# A nanobody against ribosome hibernation promoting factor

The target is ribosome hibernation promoting factor from Aeoliella.

Target sequence: MQVRVSTRHGHLSEASKEKITKKVEKLRRLFDRLNDIQVVVDLKDEHNPIVEVQASAEKAKDFVASEKSTEMMAALDLVLDKLEKQLRRYKEKVVERHRDRDREGRQAESEYTADEEE

Starting nanobody, numbered sequentially along the chain: QVQLVETGGGLVQPGGSLRLSCTASGFIFSYHYMTWYRQAPGKQRELVAVISPIIGVANYTDSVRGRFTISRDNTKNMVYLQMNSLKPEDTAVYYCNVEGSGSWGQGTQVTVSS

A model of the two together, with the target as the first chain:
């Protein structure tokens, strides 16, 4: 699994990038098929940084979450919480397919709409 | 106040293509997910596509995946929907929206007919 950390409209110290990398590696414990994690920190408003994380896995859609906060690491924590929920729902969806049962429309719609906002 | 203006709809034959545009104002565009919805006569409005604010990660409802492409330009506050391989069942009024907003534009009509 590769973790890439970049910024837009600003810069981050190597120490900050290391903190971010260590935090996002926790996602591996939830879903070991993750290949790539991209973290972008947007500093256009330095007082309200936005953190967006894309997690990619083999034979799965990309998982994405975005949050803003007055502190970058707080925004990252919110993003990781959203990604955790998406990964758990995806794992449940895979299990349902192995049981040869149709998914309820409500769960599928939640994965497309609600998870992007959380 | 949020304003959303959809353009680019029209009449097209099956298998054809259209490119929809949405101009957005009244909010910080680069902070928000942008979505396309559609509504056929007598049916509920349904999600078509969503795009994330920074990286631009796109997700689609199953019926359009592989045929439609959502994109955005944060410098122009615009979101787009490229629609290829259009089918009669894609006939609807298409709306863009900012996630969490109760505001809607007038939409743009797409009609796919022989």

Every structure and every effect on binding described here is computed rather than measured.

## Step 1: Leucine at 54

Does leucine in place of the binder's Ile54 strengthen its hold on the target?

Prediction: Yes, modelled binding strengthens.

In the CDR2 loop, either residue makes backbone hydrogen bonds with target Arg8 and Glu52 and rests against Val40, Asp42, Ile50 and Glu52. Leucine gives up packing against target Arg8 and gains no partner, so the contacts leave the improvement unexplained. This variant becomes the template, the design on which further changes are made.

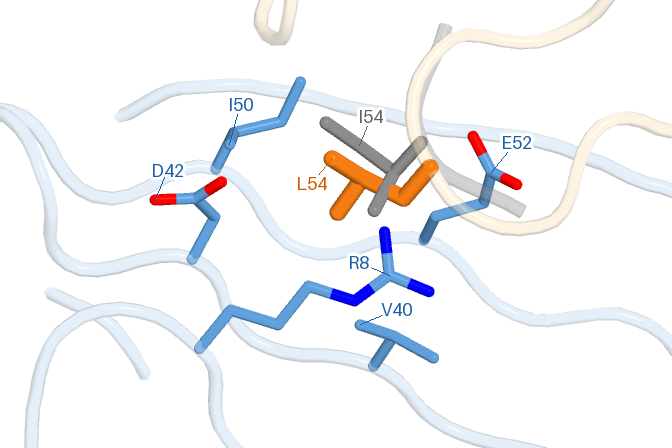
Leucine (orange) in place of Ile54 (gray), with target Arg8, Val40, Asp42, Ile50 and Glu52 (blue). Dashes in these pictures mark polar contacts in a single prediction; the description keeps to bonds found in a majority of the models.

## Step 2: Serine at 29, leucine at 33, isoleucine at 59

What's the binding verdict on serine in place of Phe29, leucine in place of Tyr33 and isoleucine in place of Asn59?

Prediction: Favorable, with stronger binding expected.

In CDR2, Asn59 lies against target Tyr112, whereas isoleucine also reaches Asp62 and Val64. In CDR1, Leu33 settles on target Val64, which tyrosine only grazes, and the previously idle position 29 brushes target Lys68. The binder repositions, and its Tyr31 trades a hydrogen bond to target Asn48 for a backbone bond with Ser66. Covering Val64 with hydrophobic side chains may help, though no change is tested alone. All three enter the template.

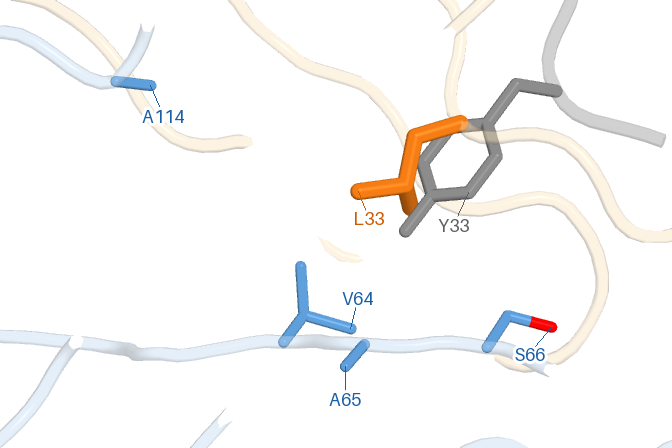
Leucine in place of Tyr33, with target Val64, Ala65 and Ser66.

## Step 3: Aspartate at 56, tyrosine at 99

Would you expect aspartate in place of Gly56 and tyrosine in place of Glu99 to help this binder engage the target?

Prediction: No, they should hinder engagement severely.

In the template, Glu99 of CDR3 forms a salt bridge with target Lys82, while Gly56 only skims target Glu52. Neutral tyrosine cannot keep that charge pair, and aspartate may be repelled by Glu52. Both explanations are tentative, because the variant cannot be placed reliably on the target. The template stands.

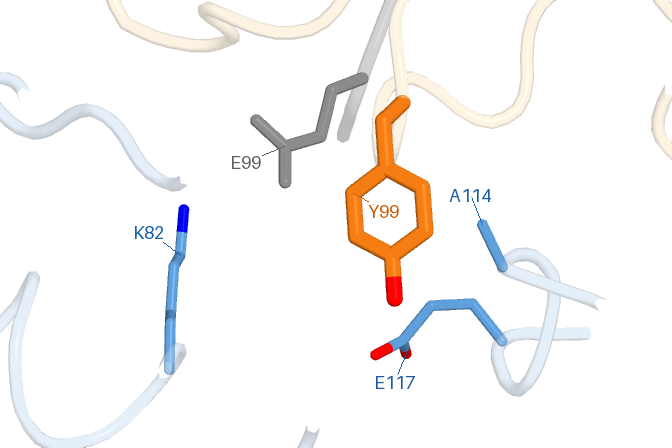
Tyrosine in place of Glu99, overlaid on the template's pose, with target Lys82, Ala114 and Glu117.

## Step 4: Phenylalanine at 31, aspartate at 99

Do phenylalanine in place of Tyr31 and aspartate in place of Glu99 compromise recognition of the target?

Prediction: Yes, computed recognition suffers.

Phenylalanine keeps the contacts with target Ile50, Ser66 and Lys68 but loses Glu67. Aspartate still pairs with target Lys82. The missing hydroxyl or the shorter acid could be responsible, and neither change is kept.

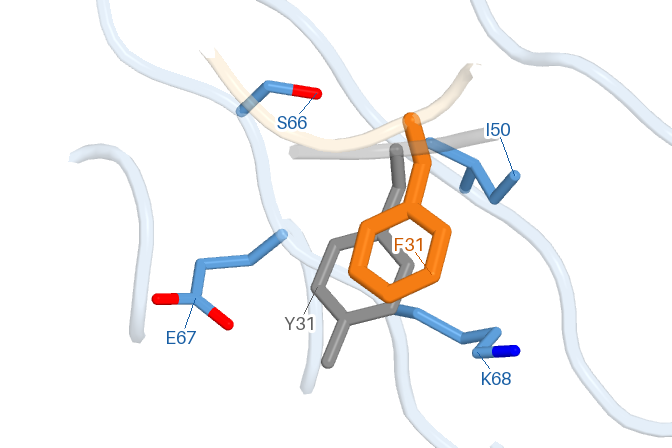
Phenylalanine in place of Tyr31, with target Ile50, Ser66, Glu67 and Lys68.

## Step 5: Isoleucine at 54, asparagine at 59

In your view, do isoleucine in place of Leu54 and asparagine in place of Ile59 make the binder stick better?

Prediction: No, modelled binding is much worse.

Both changes restore starting residues. Ile54 regains packing against target Arg8, but Asn59 exchanges packing against target Asp62, Val64 and Tyr112 for a hydrogen bond to the Asp62 backbone. A polar amide probably suits this largely hydrophobic patch poorly, although step 1 suggests that position 54 may share the cost. The template is unchanged.

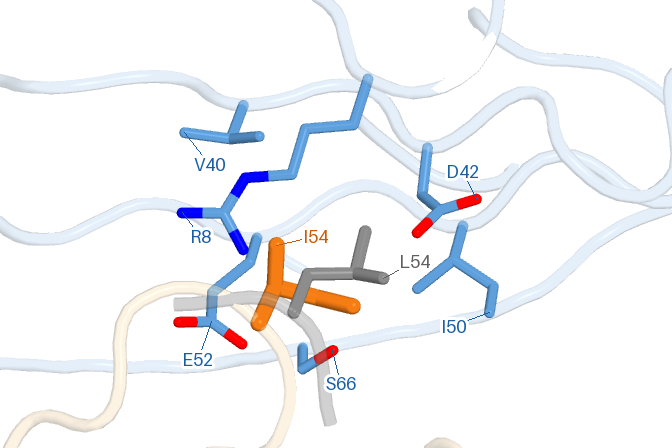
Isoleucine in place of Leu54, with target Arg8, Val40, Ile50 and Glu52.

## Step 6: Glutamine at 52, proline at 55, leucine at 57

Do glutamine in place of Ser52, proline in place of Ile55 and leucine in place of Val57 strengthen the binder's hold?

Prediction: No, binding is expected to weaken greatly.

In the template, Ser52 and the Ile55 backbone hydrogen-bond to target Glu52, while Val57 lies against target Gln54 and Val64. Proline lacks a backbone amide hydrogen, and the other two replacements add bulk. Any of them might disrupt CDR2, but no dependable complex emerges to show which. All are dropped.

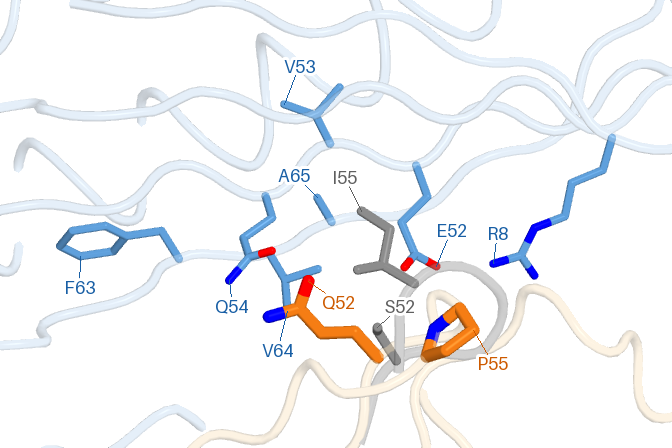
Proline in place of Ile55 and glutamine in place of Ser52, overlaid on the template's pose, with target Glu52, Gln54 and Val64.

## Step 7: Threonine at 30, phenylalanine at 54

What's the verdict on threonine in place of Ser30 and phenylalanine in place of Leu54?

Prediction: Unfavorable, with weaker computed binding.

Phe54 packs against target Arg8 but loses the backbone hydrogen bond to it, and position 30 loses its faint contact with target Ile50. Binder Tyr31, Ser52 and Pro53 each shed some packing too, suggesting that the ring may displace its neighbours. The template stays.

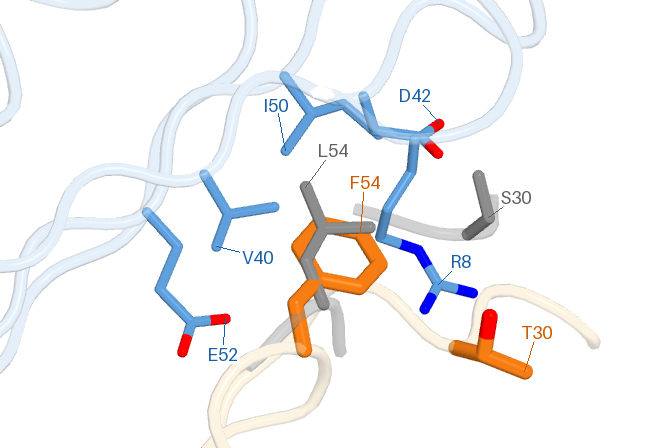
Phenylalanine in place of Leu54 and threonine in place of Ser30, with target Arg8, Ile50 and Glu52.

## Step 8: Proline at 31, phenylalanine at 54

Would you expect proline in place of Tyr31 and phenylalanine in place of Leu54 to help engagement?

Prediction: No, they should hinder it greatly.

Phe54 again lacks the hydrogen bond to target Arg8, and the binder shifts. Proline retains only target Ile50, losing Glu67, Lys68 and the backbone bond with Ser66. The steeper fall than in step 7 suggests that Tyr31's contacts matter. Both changes are discarded.

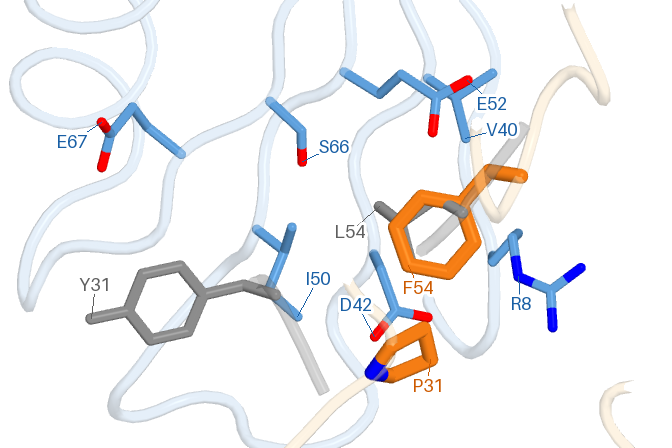
Phenylalanine in place of Leu54 and proline in place of Tyr31, with target Arg8, Ile50, Ser66 and Glu67.

## Step 9: Isoleucine at 54, methionine at 55

Do isoleucine in place of Leu54 and methionine in place of Ile55 compromise recognition?

Prediction: No, modelled recognition improves.

Ile54 recovers packing against target Arg8. Met55 exchanges target Gln38 for Gln54 while keeping Val40 and Glu52, and the backbone hydrogen bonds at both positions survive. Flexible, unbranched methionine may fit well beside isoleucine, but the gain belongs to the pair. Both join the template.

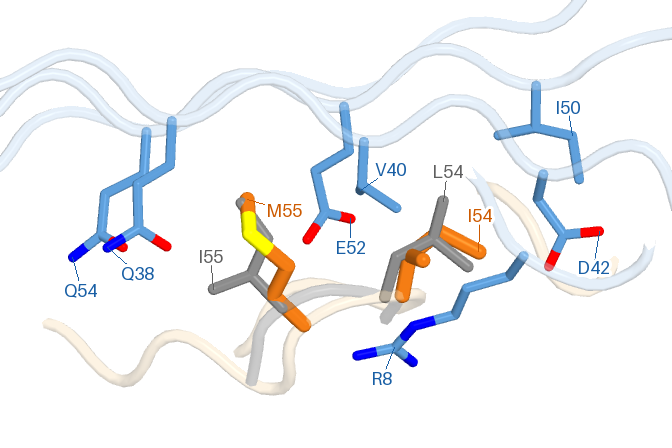
Isoleucine in place of Leu54 and methionine in place of Ile55, with target Arg8, Gln38, Val40, Glu52 and Gln54.

## Step 10: Asparagine at 102

What do you think: does asparagine in place of Gly102 make the binder stick better?

Prediction: No, computed binding stays roughly where it is.

This CDR3 position swaps a glancing contact with target Glu116 for one with Asp115. It seems too peripheral for an added amide to matter, and the template keeps glycine.

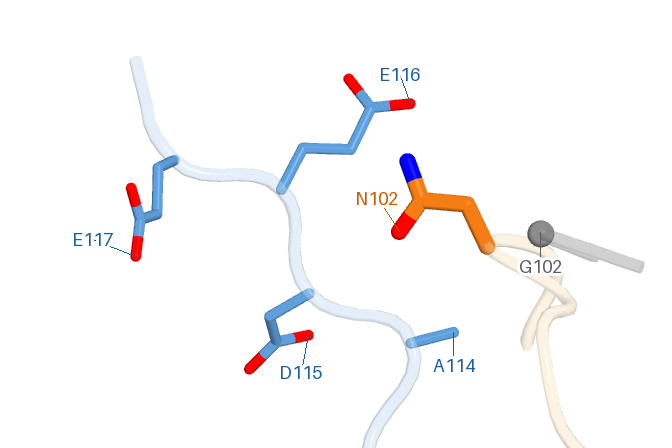
Asparagine in place of Gly102, with target Asp115 and Glu116.

## Step 11: Glutamate at 29, arginine at 100 and 102

Do glutamate in place of Ser29 and arginine in place of both Gly100 and Gly102 strengthen the binder's hold?

Prediction: No, binding is expected to remain about the same.

Arg100 gains a salt bridge with target Asp115 but comes close to the positive Lys82. Arg102 only brushes the target's acidic tail, and Glu29 loses serine's hydrogen bond to target Lys68. Gains and losses may cancel. None is carried forward.

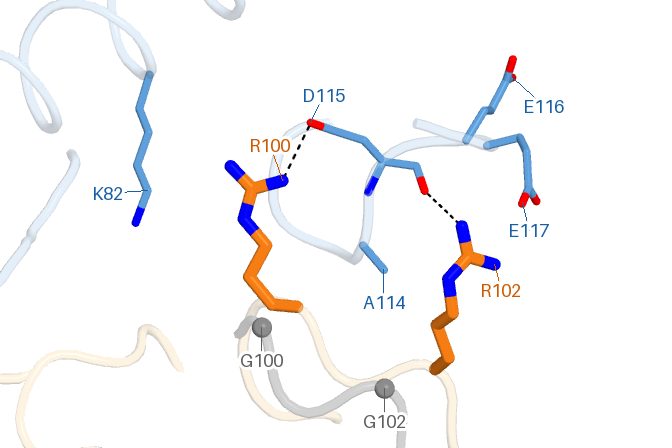
Arginine in place of Gly100 and Gly102, with target Lys82, Asp115, Glu116 and Glu117.

## Step 12: Glutamate at 56

What's the binding verdict on glutamate in place of Gly56?

Prediction: Indifferent, with no real change in modelled binding.

Like glycine, glutamate hardly meets target Glu52. Binder Tyr31 loses target Glu67 at no evident cost, which makes that contact a doubtful explanation for step 4. Tolerance of an acid here also points toward position 99 in step 3, although aspartate could behave differently. Glycine stays.

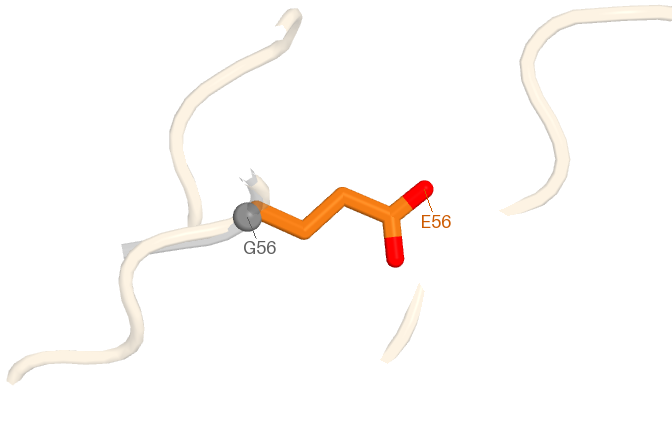
Glutamate in place of Gly56, with no target residue near enough to draw.

## Step 13: Histidine at 31, leucine at 54

Would you expect histidine in place of Tyr31 and leucine in place of Ile54 to help engagement?

Prediction: No, computed engagement seems unaffected.

Histidine, another polar ring, preserves tyrosine's contacts with target Ile50, Ser66, Glu67 and Lys68. Leucine loses packing against target Arg8 but keeps its backbone bonds, and binder Pro53 picks up target Glu52. So similar an interface plausibly explains the tie, and the template stands.

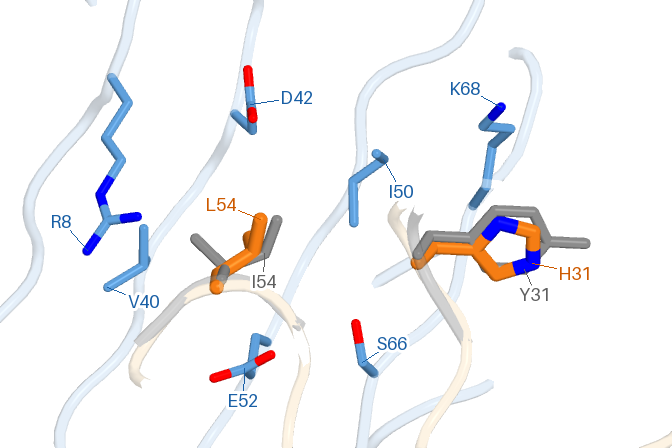
Leucine in place of Ile54 and histidine in place of Tyr31, with target Arg8, Ile50, Ser66 and Lys68.

## Step 14: Tryptophan at 29, phenylalanine at 55, serine at 57

Do tryptophan in place of Ser29, phenylalanine in place of Met55 and serine in place of Val57 compromise recognition?

Prediction: Yes, recognition is expected to suffer badly.

In the template, Ser29 bonds to target Lys68, while Met55 and Val57 together cover target Val40, Glu52, Gln54 and Val64. Large rings may crowd these sites, and serine offers less hydrophobic surface than valine. The variant's placement is too uncertain to confirm either idea, and it is set aside.

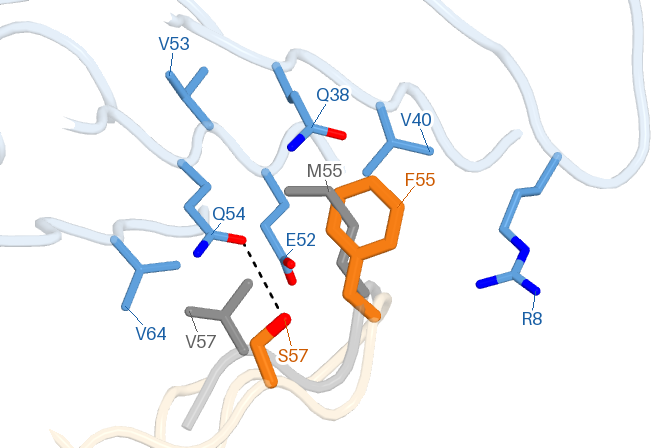
Phenylalanine in place of Met55 and serine in place of Val57, with target Val40, Glu52, Gln54 and Val64.

## Step 15: Tyrosine at 32, leucine at 54, isoleucine at 55

In your view, do tyrosine in place of His32, leucine in place of Ile54 and isoleucine in place of Met55 make the binder stick better?

Prediction: No, modelled binding gets worse.

Neither residue at 32 makes lasting contact. The other changes undo step 9, giving up packing against target Arg8 and Gln54 while regaining Gln38. That reversal is the likelier cause, though Tyr32 could act indirectly. The template is retained.

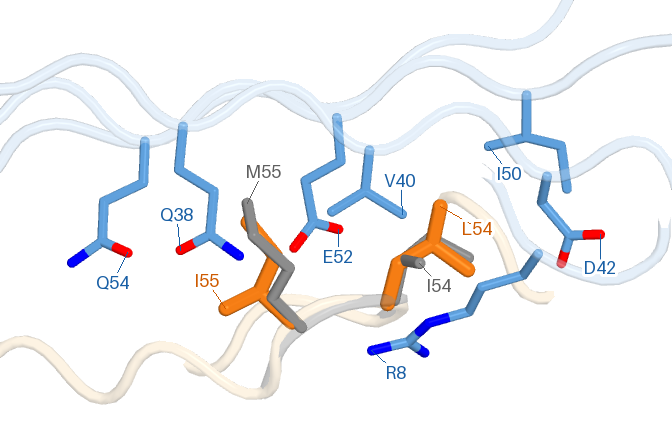
Leucine in place of Ile54 and isoleucine in place of Met55, with target Arg8, Gln38 and Gln54.

## Step 16: Arginine at 52, alanine at 53

Do arginine in place of Ser52 and alanine in place of Pro53 strengthen the binder's hold?

Prediction: No, computed binding is far weaker.

Ser52 bonds to target Glu52 beside Val64, and Pro53 rests on target Ser66. Arginine complements the glutamate's charge but may be too large, while alanine may loosen the loop. With no trustworthy arrangement for the variant, these remain inferences. Neither change is adopted.

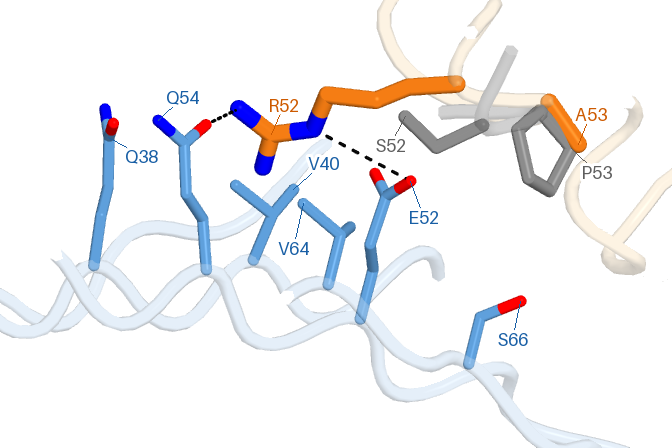
Arginine in place of Ser52 and alanine in place of Pro53, with target Glu52, Val64 and Ser66.

## What this target wants from a binder

The best design is the template from step 9, predicted to bind far better than the start. It carries Ser29, Leu33, Met55 and Ile59, with position 54 back at isoleucine.

Final sequence: QVQLVETGGGLVQPGGSLRLSCTASGFISSYHLMTWYRQAPGKQRELVAVISPIMGVAIYTDSVRGRFTISRDNTKNMVYLQMNSLKPEDTAVYYCNVEGSGSWGQGTQVTVSS

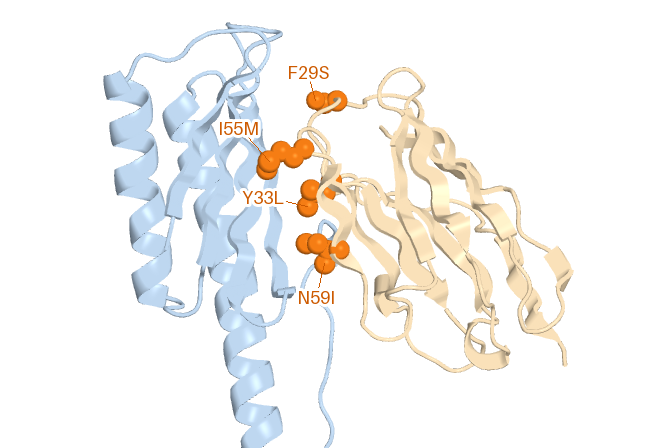
The final complex, with the target pale blue, the binder pale orange and side chains that differ from the start as orange spheres.

The predictions favor an interface centred on CDR2. Small, polar Ser52 and the backbone at 54 and 55 hydrogen-bond to target Glu52, with Pro53 between them. Aliphatic side chains supply the packing: isoleucine or leucine at 54, methionine at 55 (best supported alongside Ile54), valine at 57, and isoleucine at 59 against target Val64 and Tyr112. In the final model, binder Leu33, Tyr37, Leu47 and Val50 also gather around that tyrosine.

Around this core, the predictions favor a polar ring at 31, serine at 29 facing target Lys68, and glutamate at 99 facing target Lys82. Added charge at 56, 100 or 102 brings no predicted gain. They argue against aromatic rings at 54 or 55, long side chains at 52, proline at 31 or 55, and small polar residues at 57 or 59, though each of these warnings rests on changes made in combination.